# Nanobody design against FK506-binding protein 1

Target, FK506-binding protein 1: MGVTVENISAGDGKTFPQPGDSVTIHYVGTLLDGSKFDSSRDRGTPFVCRIGQGQVIRGWDEGVPQLSIGQKANLICTPDYAYGARGFPPVIPPNSTLKFEVELLKIN

Starting nanobody, numbered sequentially along the chain: AVQLQASGGGFVQPGGSLRLSCAASGFTGDTYFLNWFRQAPGKEREFVSEIYWLRGATYYADSVKGRFTISRDNSKNTVYLQMNSLRAEDTATYYCAKRVSILGLDDGYDYWGQGTQVTVSS

Co-folded model of the target and the binder:
Amino acid sequence: MGVTVENISAGDGKTFPQPGDSVTIHYVGTLLDGSKFDSSRDRGTPFVCRIGQGQVIRGWDEGVPQLSIGQKANLICTPDYAYGARGFPPVIPPNSTLKFEVELLKIN
Amino acid sequence: AVQLQASGGGFVQPGGSLRLSCAASGFTGDTYFLNWFRQAPGKEREFVSEIYWLRGATYYADSVKGRFTISRDNSKNTVYLQMNSLRAEDTATYYCAKRVSILGLDDGYDYWGQGTQVTVSS
């Protein structure tokens, strides 16, 4: 409910992140109207974080473990799984549903 | 490496104006934020203003709304802070900083410049 995973292209179907794993991800984040607010691809550097430990928004902590290595997918995060009623001024309005096109490049 | 250089500080009487500049280099992409923070002696560093580079959207602390304006010049890779109606409580060292992404939930900015002193007194 809070995060929906829409497959774009398959990963290996076998290797999934576990809580505490380090993941390396390229992503593009947009509002539902298509407005881009963030992109690791534009920066040329993948994003690295530990998954399942509250280092990122809840939609990622629950959505990324559903991806296998190499998978591209959209993560569609409801506000309570993203930035909630506060948003993140000036780019994320209150109560925004966010879409992330993610590619899981590497685990650990 | 990203480098940030703040300048434009000085002494000004209450009610006066100053414009700070933050020259930046080493940027990649356009989905980042540039910020002004300030720190008065004996106090913690506080947020002043932010601009989102891609669309130019701005955000201000309540204490400076209506008096300060953040802006940018893409051709010079420079951010400005126009400070009007200055008050004694605006006295502080002003810093510019860069945030690359809001995705991480830590509270740190990725890069910090050197500060420039603003002193508002009669």
């Amino acid at each position: 409910m809070g995060v929906t995973v829409e497959n774009i292209s398959a990963g290996d179907g076998k290797t999934f992140p576990q809580p505490g794993d380090s993941v390396t991800i390229h992503y593009v984040g947009t509002l539902l109207d298509g407005s881009k607010f963030d992109s690791s691809r534009d920066r040329g550097t993948p994003f690295v974080c530990r998954i399942g430990q509250g280092q990122v928004i809840r939609g990622w902590d629950e959505g990324v473990p559903q991806l296998s290595i190499g998978q591209k997918a959209n993560l569609i995060c409801t506000p309570d799984y993203a930035y909630g009623a506060r948003g993140f001024p000036p780019v994320i309005p209150p109560n925004s549903t966010l879409k992330f096109e993610v590619e899981l490049l590497k685990i650990n | 490496a990203v480098q940030l250089q703040a300048s434009g500080g000085g002494f000004v009487q209450p009610g006066g104006s100053l414009r700070l500049s933050c020259a930046a280099s080493g940027f990649t992409g356009d989905t980042y934020f540039l910020n002004w923070f300030r720190q008065a002696p004996g106090k913690e560093r506080e947020f002043v203003s932010e601009i989102y580079w891609l669309r130019g959207a701005t955000y201000y602390a309540d204490s400076v709304k209506g008096r300060f304006t953040i802006s940018r010049d893409n051709s010079k890779n420079t951010v400005y802070l126009q400070m009007n109606s200055l008050r004694a409580e605006d006295t502080a060292t002003y810093y510019c900083a860069k945030r690359v992404s809001i995705l991480g939930l830590d509270d740190g900015y990725d890069y910090w410049g050197q500060g420039t002193q603003v002193t508002v007194s009669s």

All structures and binding outcomes here are computed predictions, and none has been checked by experiment.

1. R99Y with S101A, both in CDR3, ranks lower than the starting nanobody, which remains the parent sequence. In the parent, binder R99 rests against target F88, and S101 hydrogen-bonds to target Y27 and D38. Alanine has no hydroxyl for those bonds, a plausible cost, but the candidate has no reliable pose and the mutations cannot be judged separately.

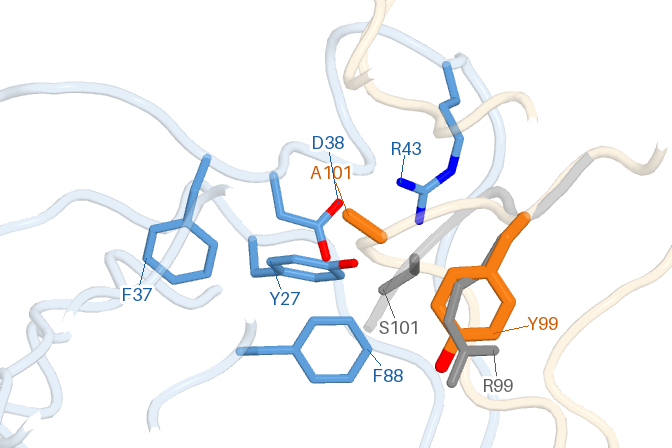
S101A and R99Y overlaid on the parent pose near target Y27, D38 and F88, with old side chains gray, new ones orange and target residues blue. Here and below, any dashes link polar atoms that lie close in one sampled model; only those that persist from model to model count as bonds in the text.

2. Predicted affinity is lower with T31N in CDR1 and Y52F, T58S and Y59F in CDR2. The parent's T31 lies against target K36, F37 and D38, its Y52 hydrogen-bonds to the K36 and F37 backbone, and its Y59 covers target P89 and P90. Binder T58 only grazes that patch. The candidate cannot be placed with confidence, leaving the cause open.

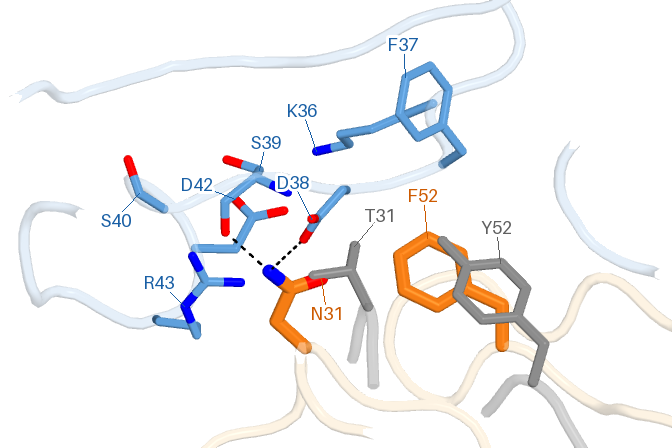
T31N and Y52F beside target K36, F37, D38 and S39.

3. I102L alone is predicted to diminish binding. In CDR3, I102 nestles among target F37, Y83, F88 and I92, and its backbone hydrogen-bonds to Y83. Leucine is similarly hydrophobic yet gives no dependable pose, which suggests that this pocket is sensitive to where the side chain branches.

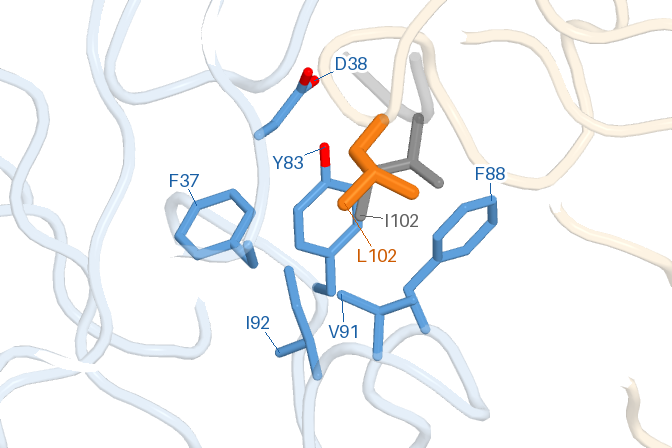
I102L among target F37, Y83, F88 and I92.

4. The candidate carrying D30F, S101K, I102S and L105W comes out behind in the prediction. It removes a negative charge near target D42, but it also puts a long lysine at the small hydroxyl site of 101, strips hydrophobic bulk from 102 and enlarges 105. Any of these could be costly, and no trustworthy pose distinguishes them.

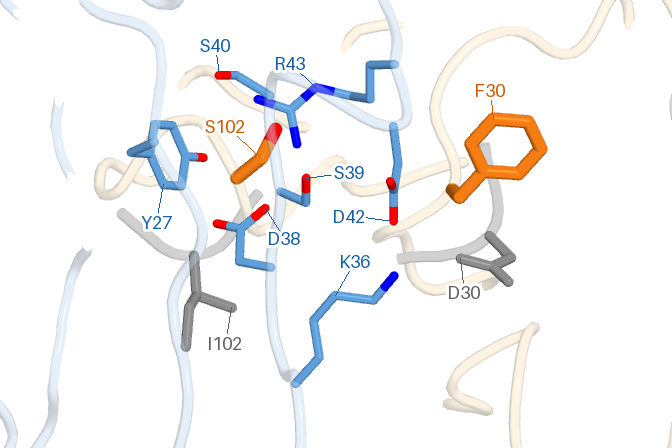
I102S and D30F overlaid on the parent pose, with target Y27, D38, D42 and R43.

5. Together, T31N, R55W, V100N and L105Y are predicted to be damaging. In the parent, R55 hydrogen-bonds to the backbone of target K36, V100 leans on target R43, and L105 lies along target Q55, V56 and I57. Large rings and a polar residue at 100 may fit these surfaces poorly, though the new binding mode is too uncertain to tell.

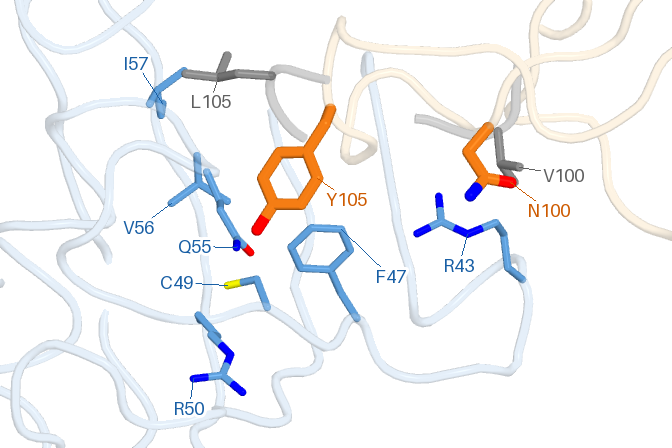
L105Y and V100N overlaid on the parent pose near target R43, Q55, V56 and I57.

6. R55S with S101A ranks lower. Serine probably cannot reach the target K36 backbone as arginine does, and alanine again cannot make the side-chain bonds to target Y27 and D38. No reliable pose emerges, and since S101A again has a partner, its share of the loss is unknown.

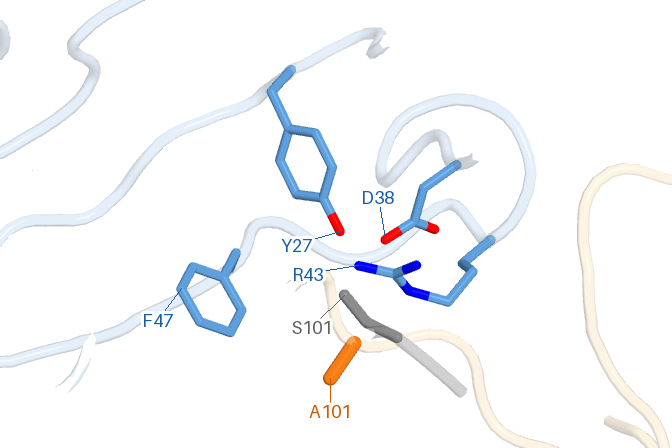
S101A near target Y27, D38, R43 and F47.

7. T31S by itself lowers predicted affinity. Serine keeps the hydroxyl with which threonine bonds to the target S39 backbone, but lacks its methyl group. The candidate's placement is uncertain, so it is only an inference that this methyl matters for packing against target K36, F37 and D38.

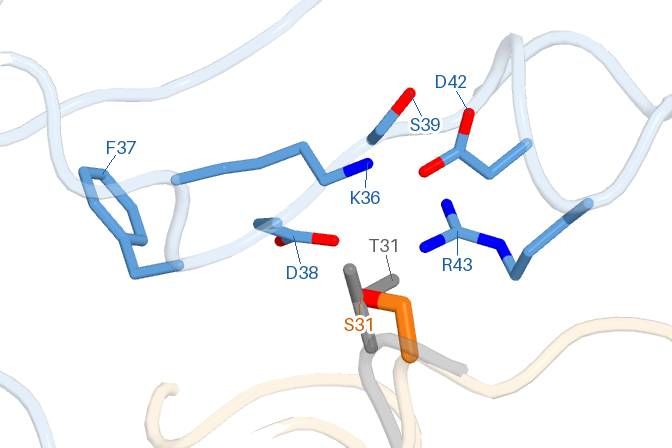
T31S overlaid on the parent pose beside target K36, F37, D38 and S39.

8. F33Y in CDR1 with S101T in CDR3 comes out ahead in the prediction and becomes the parent sequence. Binder Y33 keeps the contact with target V91 and adds a hydrogen bond to the target F37 backbone, while T101 preserves the bonds to target Y27 and D38. Nearby, binder D30 and T31 gain hydrogen bonds to target D42, and T31 gives up its bond to target S39. The added hydroxyl may help seat CDR1, although this pair does not isolate it.

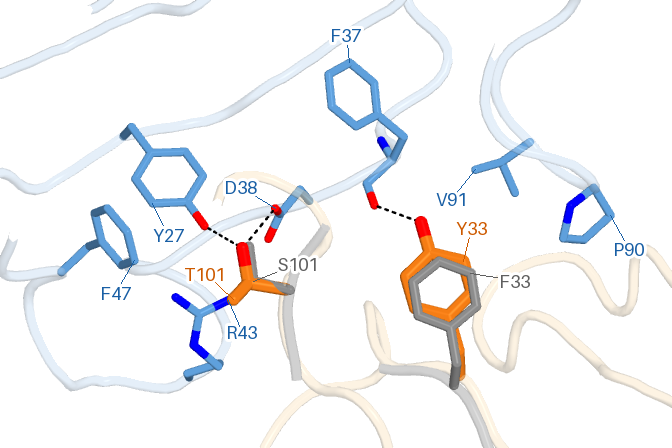
S101T and F33Y with target Y27, F37, D38 and V91.

9. G104R is predicted to boost binding and is carried forward. The CDR3 glycine only brushes target Q55, whereas arginine lies against target F47. Its long side chain and flat guanidinium group suit an aromatic surface, which probably outweighs the loss of a contact between binder R55 and target S35.

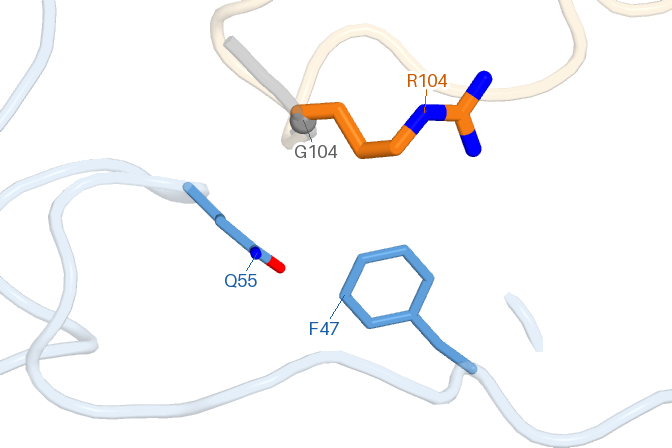
G104R with target F47 and Q55.

10. Predicted affinity is lower after the reversion Y33F, so Y33 stays. Phenylalanine still touches target V91, but the bond to the target F37 backbone disappears, along with those from binder D30 and T31 to target D42. New packing of binder T28 on target R43 and of T31 on target F37 does not compensate. This single mutation isolates the tyrosine hydroxyl, which appears to support the surrounding CDR1 hydrogen bonds.

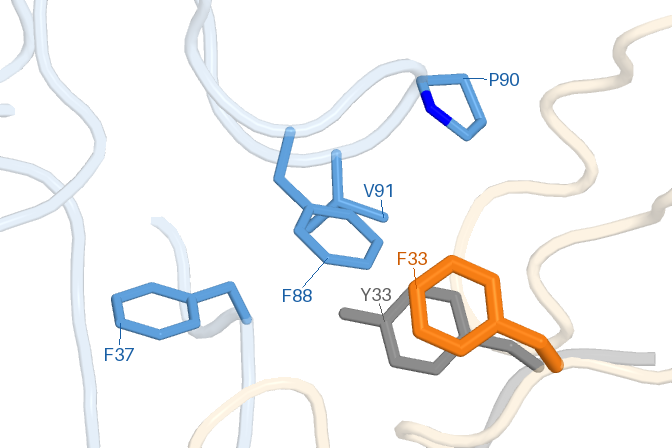
Y33F near target F37, P90 and V91.

11. The combination of D30S, Y52F, V100L and G108E is predicted to be advantageous, and all four enter the parent sequence. S30 retains a backbone hydrogen bond to target D42 without placing a like charge beside it. F52 gives up the bonds to the target K36 and F37 backbone but still packs against target F37 and V91. L100 holds target R43 as valine does, and position 108 makes no lasting contact before or after. Relief of charge repulsion is a reasonable explanation, but no mutation here is tested alone.

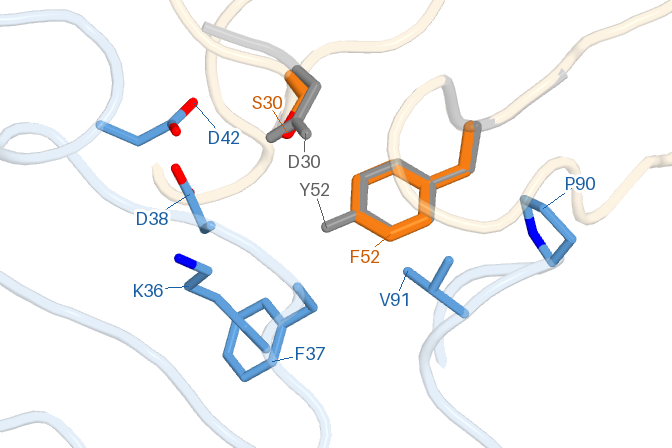
Y52F and D30S with target K36, F37, D42 and V91.

12. T101P ranks lower. Proline lies against target R43 and F47 in place of threonine's hydrogen bonds to target Y27 and D38. Binder L100 also loses its hold on R43, and I102 its backbone bond to D38. The missing hydroxyl and the constrained backbone probably both disturb this stretch of CDR3.

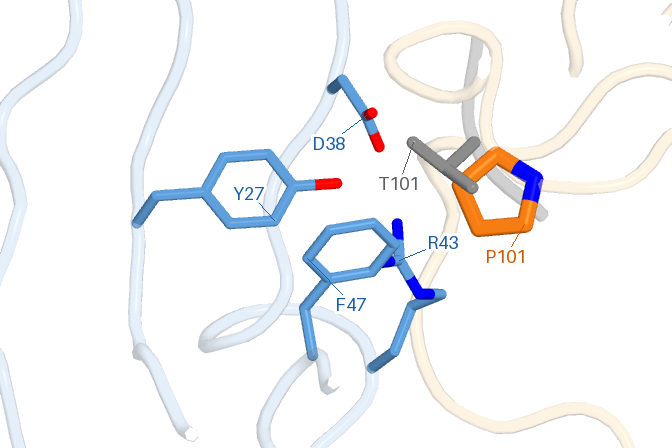
T101P among target Y27, D38, R43 and F47.

13. With L103Y and R104H, predicted affinity is far lower. The parent's L103 fills a hydrophobic cavity formed by target Y27, F47, I57, W60 and F100, of which tyrosine keeps only F47. H104 trades arginine's F47 contact for a backbone bond to target Q55, and binder positions 100, 101 and 102 lose hydrogen bonds to target R43, Y27 and D38, respectively. Tyrosine may be too large or polar for the cavity, though histidine could share the blame.

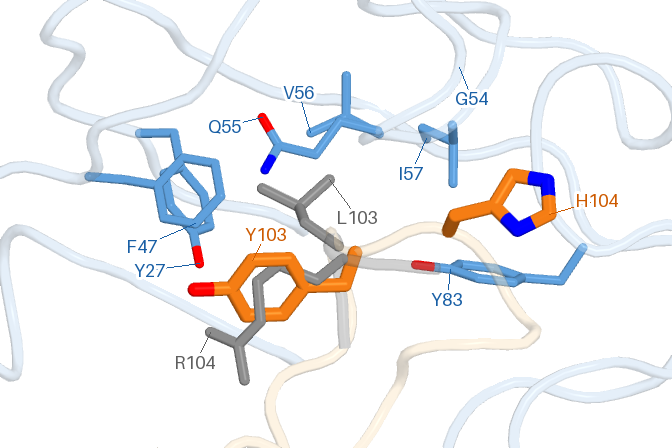
L103Y and R104H with target Y27, F47, Q55 and I57.

14. The candidate with T28S, R55L, L100R and L103V falls far behind in the prediction. S28 and L55 lose hydrogen bonds to the backbone of target R43 and K36, respectively, and R100 keeps its backbone bond to R43 but stops packing there. V103 still reaches the cavity's aromatic residues, exchanging packing on target I57 for backbone bonds to target I57 and Y83. The losses are spread over all three loops, so none can be singled out.

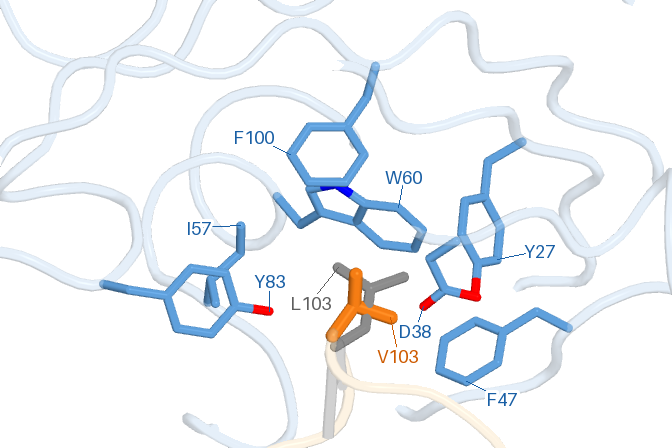
L103V among target Y27, F47, I57, W60, Y83 and F100.

15. A57S is predicted to be tolerated, ranking about level with the parent sequence, which keeps alanine. Either small CDR2 side chain sits against target P90, and the added hydroxyl shows no new hydrogen bond to the target.

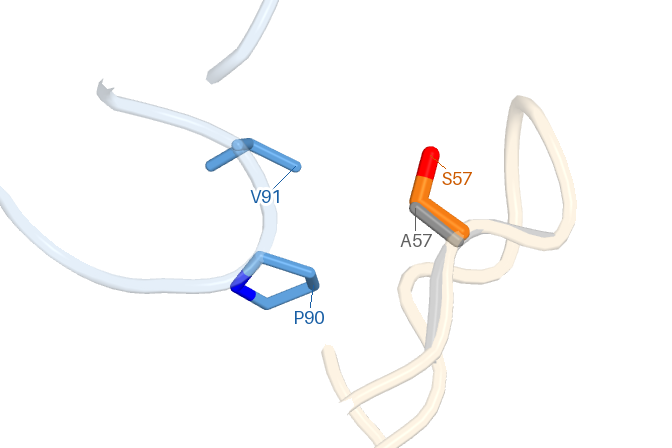
A57S beside target P90 and V91.

16. R55Q with R99N is predicted to diminish binding sharply. Q55 loses the hydrogen bond to the target K36 backbone and only skims target S35, K36 and V91. N99 loses what is by now a faint contact with target F88. These modest changes do not fully explain so large a drop; the loss of positive charge or a change in loop shape may contribute.

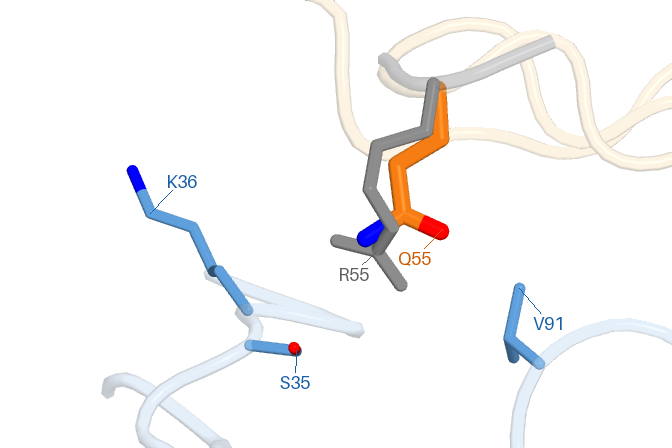
R55Q near target S35, K36 and V91.

The best design overall is candidate 11: AVQLQASGGGFVQPGGSLRLSCAASGFTGSTYYLNWFRQAPGKEREFVSEIFWLRGATYYADSVKGRFTISRDNSKNTVYLQMNSLRAEDTATYYCAKRLTILRLDDEYDYWGQGTQVTVSS

It carries D30S, F33Y, Y52F, V100L, S101T, G104R and G108E. It ranks far higher than the starting nanobody, and its interface is predicted with moderate confidence.

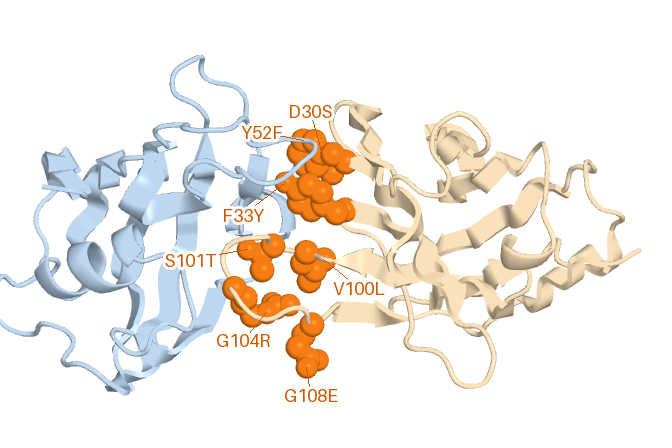
The final complex, with the target pale blue, the binder pale orange and side chains that differ from the start as orange spheres.

Against this target, the predictions favor a CDR3 that places aliphatic side chains in a largely aromatic pocket. Binder I102 meets target F37, Y83, F88 and I92, L103 reaches target W60 and F100, and L105 covers target V56 and I57. Beside them, the preferred residues are a small hydroxyl-bearing one at 101 for target Y27 and D38, an aliphatic one at 100 against target R43, and arginine at 104 against target F47.

In the other loops, the predictions favor threonine at 31, tyrosine at 33 for its bond to the target F37 backbone, and probably an uncharged residue at 30 near target D42. Aromatic rings at binder 52 and 59 cover target P89 to V91, and position 57 accepts alanine or serine. The single mutations to avoid are T31S, Y33F, T101P and I102L. Replacing binder R55, R99, L103 or L105 also looks unfavorable, although that evidence comes only from combined mutations.